# Nanobody swaps against a DUF4157 domain-containing protein

The target is a DUF4157 domain-containing protein from Orenia metallireducens.

Target sequence: MQLRHVKKTAKKAGIGLKGVKVKIVRDPDLMGRDLYGYAGGNRIQLYPDAFSSRENLVKTLGHERMHIYQESIFGKPKDTTTLNKFEKAAYGSEEMWWDHYLNNKGK

Starting nanobody (both chains are numbered sequentially): QVQLQESGGGLVQAGGSLRLSCKASGISISDPDMTWYRQAPGKERELVALIIGEPVTRTVDSVKGRFTISRDNVQNTVYLEMNNLKPEDTAVYYCNAWVTETMKHYWGQGTQVTVSS

Folding the sequences together gives this model.
């Protein structure tokens, strides 16, 4: 769980992290709680469960990267309808990030 | 000195097709999030399509299946392929680049698309 490994993973997945601050939250008490990541402003936090597989790491990074864009355009969601729309789009992107990573694996 | 220049708009009959181009200078289009917006008279500007990172493209529901966003990193140009155009697609179309490193948006001047019934 090293930041350089996170950045290499993002690059292979085509996830742009230039100017994005990534923090690895190293709290073992959070393992197994289905907590993966958070995004706010230009920041992404990665929780322990994001590192349970390469697929989860890629999907978490891509998901939170979508939120950074959404917030830049629309601001923070102000109601549940907007929140659900943002989450639907972020979840909808996850297979695209993962497929791109798989095409670049080993490179 | 970042500049975005849209082109390819015009008058087209309903059911027709157009391809919009957004040529960038002063930045590489491979780094920023690239977006197409449109604004009809008297209405708010709305997002139409976006590219985030290398693989992820999205379109809004109202144009899903009809519009496709793509980019050409060699020509430093983003495209919007518009098919099966409808009168409600009539608007000025704007290209936007959001540069995450500086948190700045760059806008083109827009290109008019008019779809006649």
């Amino acid at each position: 769980m090293q930041l350089r490994h996170v950045k290499k993973t993002a690059k292979k997945a085509g996830i742009g992290l230039k100017g994005v601050k990534v923090k690895i939250v190293r709290d073992p008490d959070l393992m197994g709680r289905d907590l993966y990541g958070y995004a706010g402003g230009n920041r992404i936090q990665l929780y322990p469960d994001a590192f349970s597989s390469r697929e989860n790491l890629v999907k978490t990074l891509g998901h939170e990267r979508m939120h950074i864009y959404q917030e830049s355009i629309f601001g923070k969601p102000k109601d549940t309808t907007t929140l659900n729309k943002f989450e639907k789009a972020a979840y909808g992107s996850e297979e695209m990030w993962w497929d791109h990573y798989l095409n670049n694996k080993g490179k | 000195q970042v500049q975005l220049q849209e082109s390819g708009g015009g008058l087209v009959q309903a059911g027709g097709s157009l391809r919009l181009s957004c040529k960038a200078s002063g930045i590489s289009i491979s780094d920023p999030d690239m977006t197409w917006y449109r604004q009809a008279p008297g209405k708010e500007r709305e997002l139409v399509a976006l590219i985030i990172g290398e693989p992820v493209t999205r379109t809004v529901d109202s144009v899903k299946g009809r519009f496709t966003i793509s980019r050409d990193n060699v020509q430093n140009t983003v495209y919007l392929e518009m098919n099966n155009l409808k009168p409600e697609d009539t608007a000025v179309y704007y290209c936007n680049a959001w540069v995450t490193e500086t948190m700045k948006h760059y806008w083109g001047q827009g290109t008019q698309v008019t779809v006649s019934s």

Every structure and binding effect here is computed, not measured.

## The CDR2 tip

Is predicted binding lower or higher after P55N?

Prediction: Neither; essentially the same. The binder's P55 rests against target G14, W97 and H100, whereas asparagine finds no lasting partner. New contacts from binder D31 and T100 to the target's K18–V20 loop may compensate. The starting design remains the incumbent.

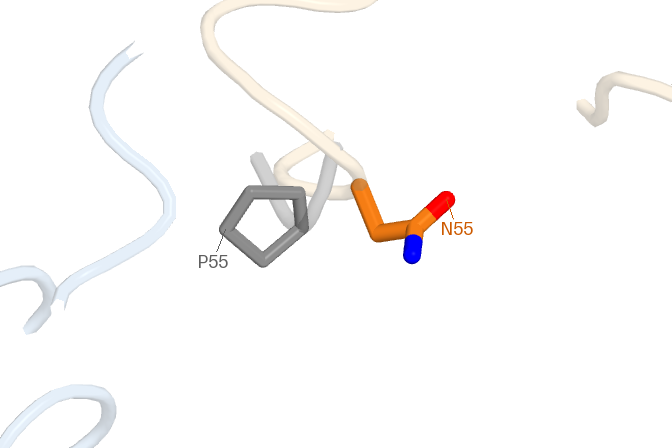
P55N, with the old binder laid onto the new pose, the old side chain gray and the new one orange; target residues, blue in close-ups, are too distant to be drawn. Dashes in these pictures mark polar contacts in a single prediction; the text counts only contacts that most of the models share.

How would V56Y change the modelled interaction?

Prediction: It would strengthen it. The binder's V56 lies against target S93, M96 and W97. Tyrosine keeps these and reaches M66, so its ring probably covers this largely hydrophobic patch more fully. V56Y enters the incumbent.

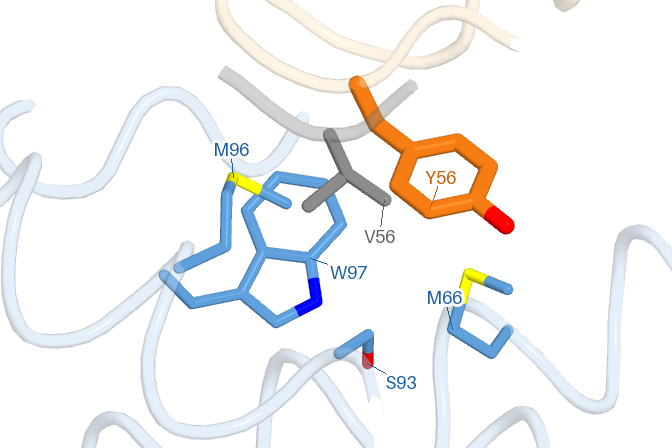
V56Y with target M66, S93, M96 and W97.

## CDR contacts with the target's loops

Would ordering M103Y give me a better predicted binder than I have now?

Prediction: No, a far worse one. In CDR3, M103 lies against target G41 and N42. With tyrosine, the binder cannot be placed reliably. A flexible methionine may follow this loop in a way a broad, rigid ring cannot.

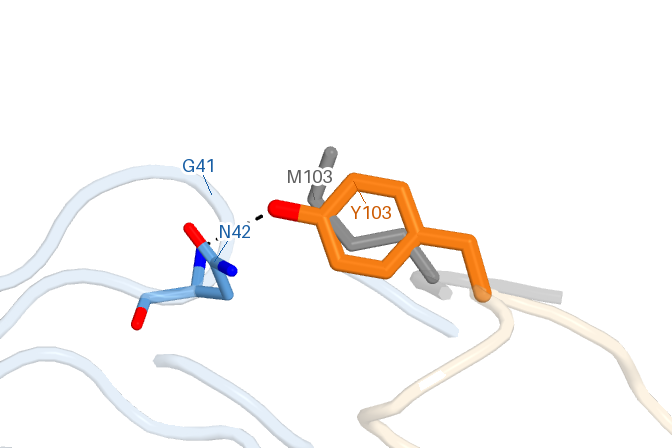
M103Y with target G41 and N42.

Before I put D31W on the order sheet, is it expected to hurt binding?

Prediction: Yes, binding suffers. D31, in CDR1, forms a salt bridge with target K18. Tryptophan still touches the lysine but cannot pair with its charge, which likely explains the loss.

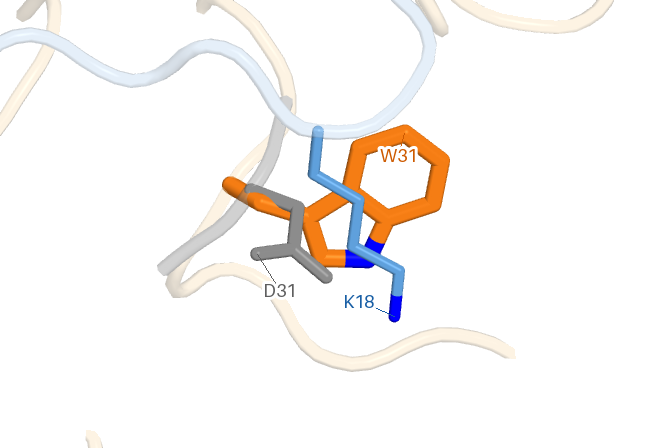
D31W with target K18.

Does D31Q/P55R reduce predicted affinity?

Prediction: Yes, sharply, and the complex becomes uncertain. Glutamine removes the charge facing target K18, while arginine brings a long, positive side chain to where proline met target G14, M96, W97 and H100. Either swap could be responsible.

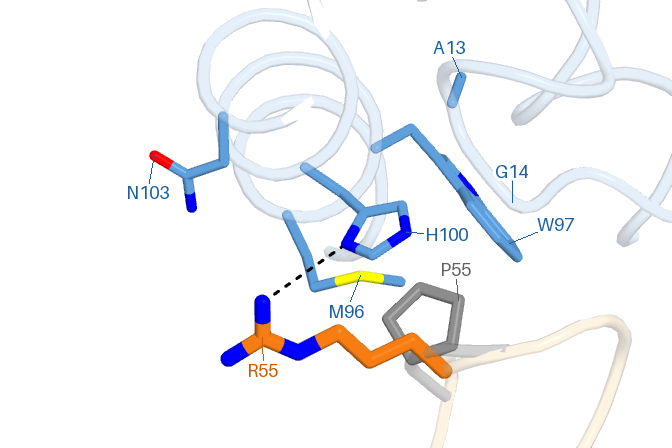
P55R, from the D31Q/P55R design, with target G14, M96, W97 and H100.

What change in predicted affinity results from E101H?

Prediction: It falls steeply, with no dependable binding arrangement. The incumbent's CDR3 residue E101 touches target G19, and in the starting design it formed a salt bridge with target K18. Losing a negative charge beside that lysine may be the cost.

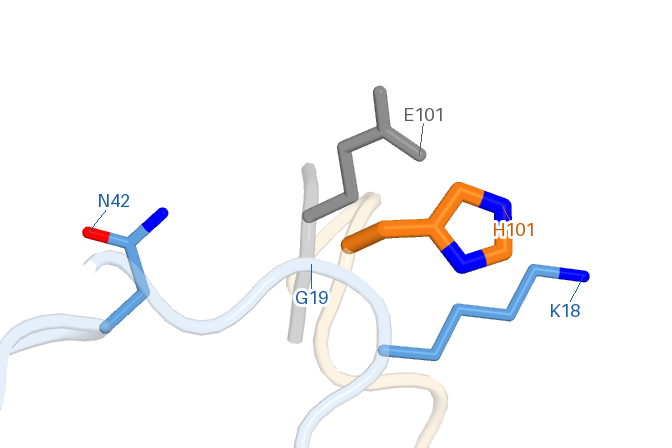
E101H with target K18, G19 and N42.

## CDR2 and CDR1 along the target's helices

Is predicted binding lower or higher after G53P?

Prediction: Lower, and the binder's placement is doubtful. Its G53 only grazes target G14, so there is little direct contact to lose. Proline may instead forbid a backbone shape that glycine allows CDR2 to take.

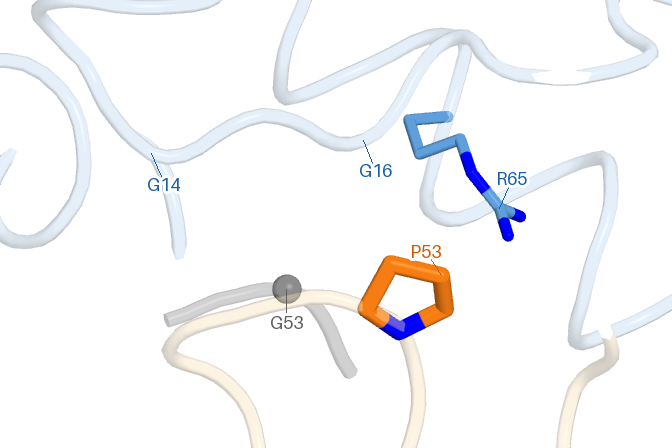
G53P with target G14, G16 and R65.

How would I52T change the modelled interaction?

Prediction: It would weaken it greatly, leaving no trustworthy complex. The binder's I52 leans on target Y69, near M66 and W97. Threonine introduces a hydroxyl that these mostly nonpolar surroundings probably accommodate poorly.

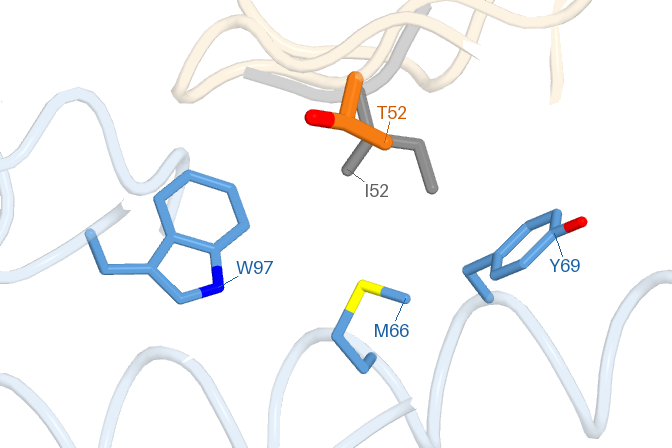
I52T, laid onto the incumbent's pose, with target M66, Y69 and W97.

Would ordering P55A give me a better predicted binder?

Prediction: No, a worse one. Alanine keeps proline's contacts with target G14, M96 and H100 and adds a backbone hydrogen bond to G14, but loses W97. Binder E54 also loses its bond to target H100. Asparagine gave up more at position 55 without penalty, so these contacts do not readily explain the drop.

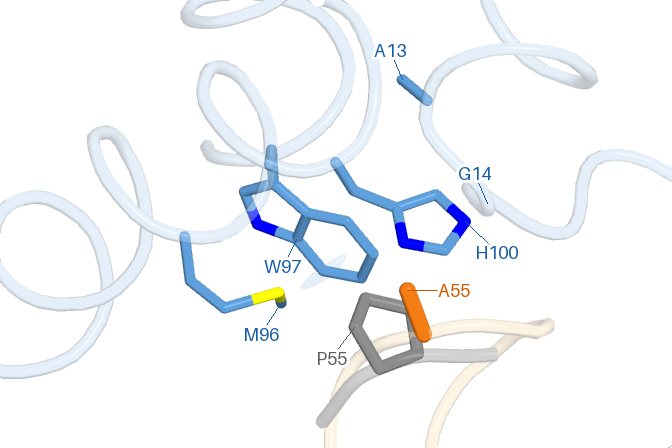
P55A with target G14, M96, W97 and H100.

Before I order I52V, is it expected to hurt binding?

Prediction: No, it actually helps a great deal. Valine keeps isoleucine's contact with target Y69 and adds R65. Being one carbon smaller, it may let CDR2 settle against this helix, while lacking the polarity of the similarly shaped threonine. I52V joins V56Y in the incumbent.

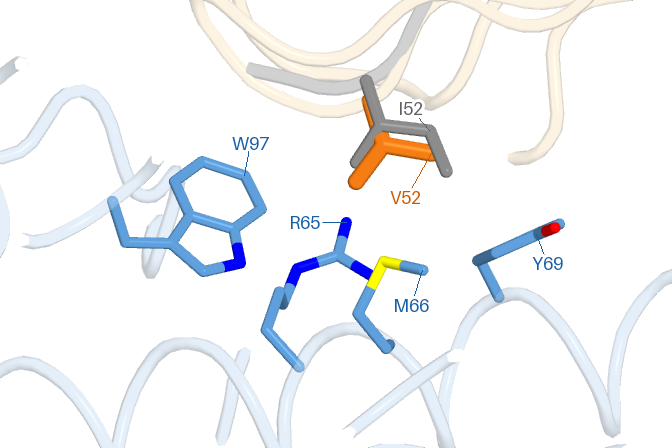
I52V with target R65, M66, Y69 and W97.

Does E54Q reduce predicted affinity?

Prediction: Yes, it reduces it. The binder's E54 touches target G14, bonds to it backbone to backbone, and hydrogen-bonds to target H100. Glutamine keeps the G14 contacts but not H100, and binder T100 loses a bond to target R65. Since the two side chains have nearly the same shape, the missing charge is a likely cause.

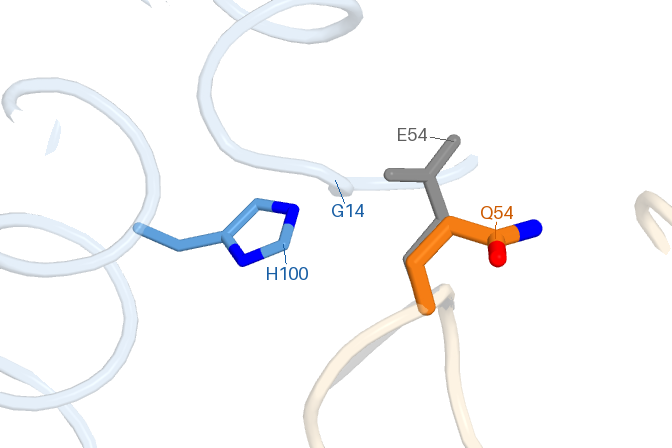
E54Q with target G14 and H100.

How does predicted affinity respond to D33R/P55D?

Prediction: It falls heavily, and no convincing complex forms. Arginine replaces the CDR1 salt bridge to target R65 with a like charge, while aspartate puts a charge beside target M96 and W97, where proline sat. Both seem unfavorable, but their effects cannot be separated.

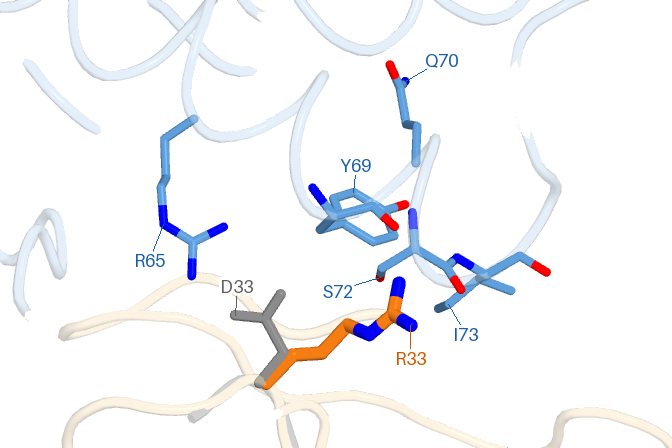
D33R, from the D33R/P55D design laid onto the incumbent's pose, with target R65, Y69 and S72.

Is predicted binding lower or higher after E54N?

Prediction: Much lower. Of glutamate's contacts with target G14 and H100, asparagine retains only the backbone bond to G14, and binder T100 slips off target N42. Neutral like glutamine but shorter and more costly, it suggests that both charge and reach matter here.

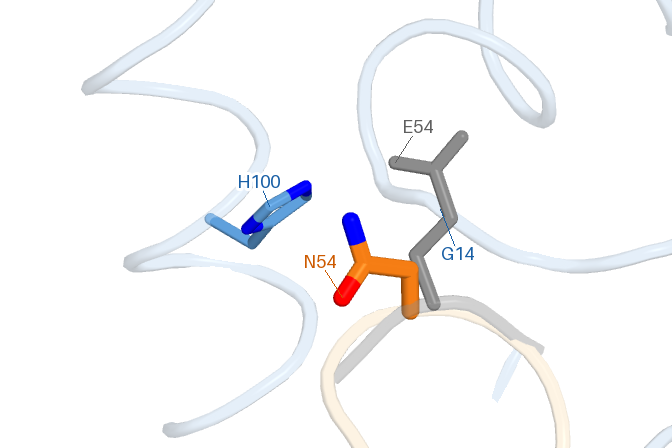
E54N with target G14 and H100.

How would V52L change the modelled interaction?

Prediction: It would weaken it. Leucine keeps valine's contact with target Y69 and trades R65 for M66 and W97. Touching more of the target does not help, perhaps because the longer side chain shifts how CDR2 sits.

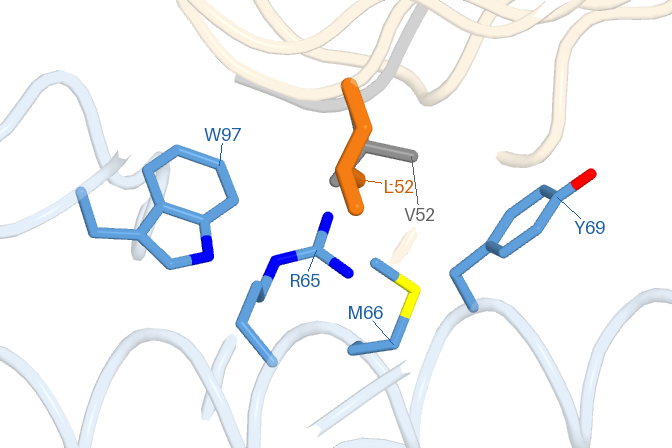
V52L with target R65, M66, Y69 and W97.

## CDR3 and CDR2 across the site

Would ordering P55T/H105K give me a better predicted binder?

Prediction: No, a much worse one, with an unreliable binding position. Threonine brings a hydroxyl to proline's place by target M96 and W97. Lysine replaces a CDR3 histidine that hydrogen-bonds to the backbone of target S72. Neither swap can be blamed individually.

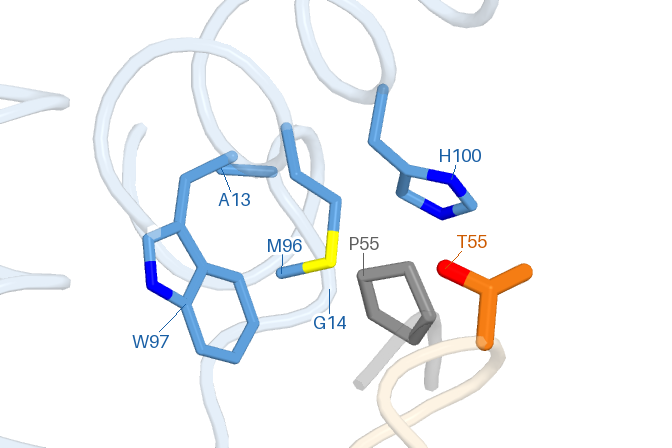
P55T, from the P55T/H105K design laid onto the incumbent's pose, with target G14, M96, W97 and H100.

Before W98F goes on the order sheet, is it expected to hurt binding?

Prediction: No, it helps. In CDR3, W98 touches target I68 and S72, while phenylalanine touches only S72. Binder H105 gains contact with S72, and binder T100 exchanges several contacts for a bond to the backbone of target K18. The smaller ring may let CDR3 seat better, though the contacts leave this open. The incumbent takes on W98F.

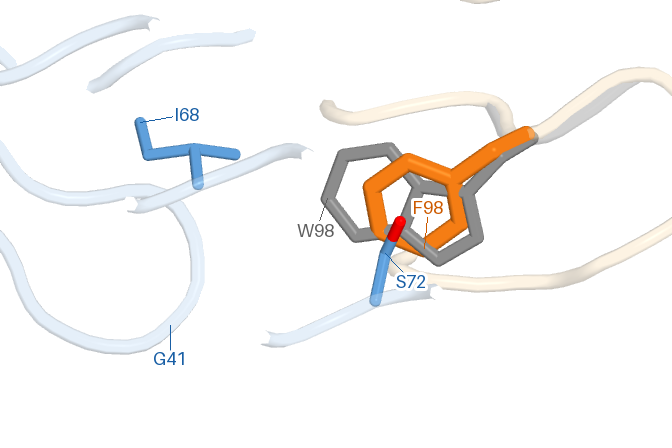
W98F with target G41, I68 and S72.

Does V52Y reduce predicted affinity?

Prediction: Yes, severely. Tyrosine loses valine's contacts with target R65 and Y69 and meets W97 instead. Alongside the isoleucine and leucine results, this points to a space too tight for a ring.

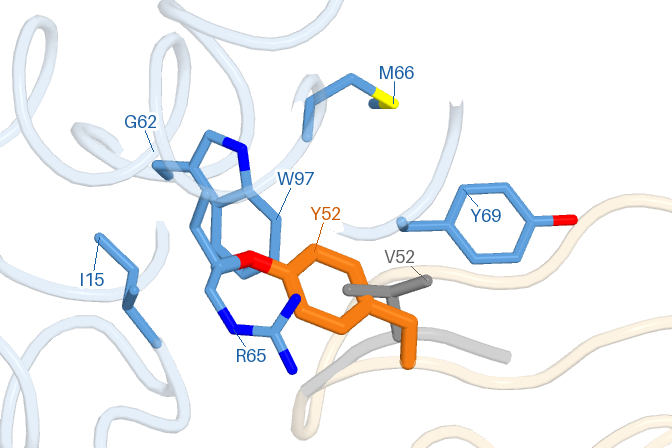
V52Y with target R65, M66, Y69 and W97.

What happens to predicted affinity with P55V/T100V?

Prediction: It rises. V55 keeps proline's contacts with target G14, M96, W97 and H100, and its backbone, which unlike proline's has an amide hydrogen, bonds to G14. In CDR3, V100 gives up threonine's bond to target K18 but lies against G19, V20 and N42, keeping a backbone bond to N42. Binder E54 loses its bond to target H100, so that bond appears dispensable. Both valines plausibly suit their surroundings, but neither earns the credit alone. The pair enters the incumbent.

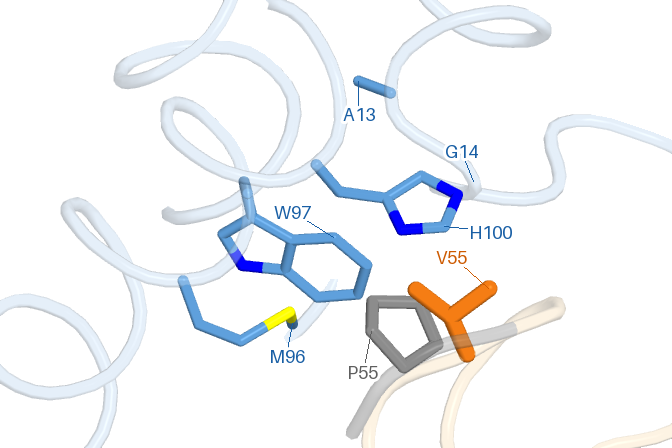
P55V, from the P55V/T100V design, with target G14, M96, W97 and H100.

Is predicted binding lower or higher after Y56S?

Prediction: Far lower. The binder's Y56 spans target M66, S93, M96 and W97, whereas serine reaches only W97. Binder E54 loses a salt bridge with target K11, and V55 and V100 lose their backbone bonds to target G14 and N42. The ring probably steadies the wider interface as well as covering its own patch.

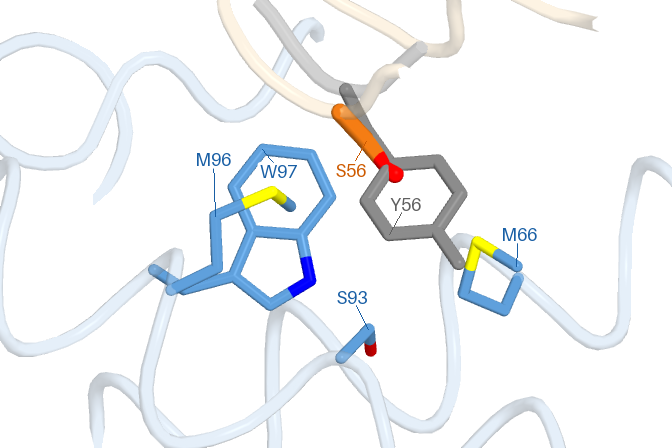
Y56S with target M66, S93, M96 and W97.

## What this target wants

The best design carries I52V/P55V/V56Y/W98F/T100V. It is predicted to bind far better than the starting nanobody, with a confidently modelled interface.

Its sequence: QVQLQESGGGLVQAGGSLRLSCKASGISISDPDMTWYRQAPGKERELVALIVGEVYTRTVDSVKGRFTISRDNVQNTVYLEMNNLKPEDTAVYYCNAFVVETMKHYWGQGTQVTVSS

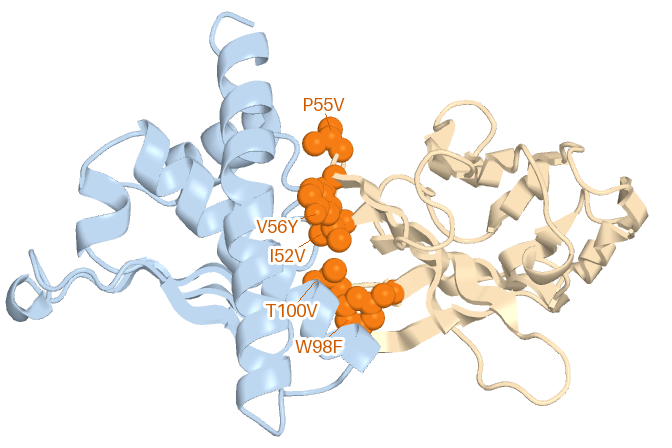
The final complex, with the target pale blue, the binder pale orange and the side chains that differ from the start as orange spheres.

The predictions favor a closely fitted, hydrophobic CDR2. Binder position 52 does best with a small nonpolar valine against target R65, M66 and Y69, and position 56 with a large aromatic ring across target M66, S93, M96 and W97. In CDR3, phenylalanine is preferred to tryptophan at 98, beside target S72. Valines at 55 and 100 are supported only as a pair.

Around these, the predictions favor acidic binder residues near the target's positive charges: D31 at K18, E54 at K11 and E101 by the K18–G19 loop. The binder's D33, paired with target R65, and H105, bonded to target S72, also look worth keeping, although neither was changed alone.

The predictions argue against polar or larger residues at binder position 52, a small one at 56, proline at 53, alanine at 55, tyrosine at 103, and removing the charge at 31, 54 or 101.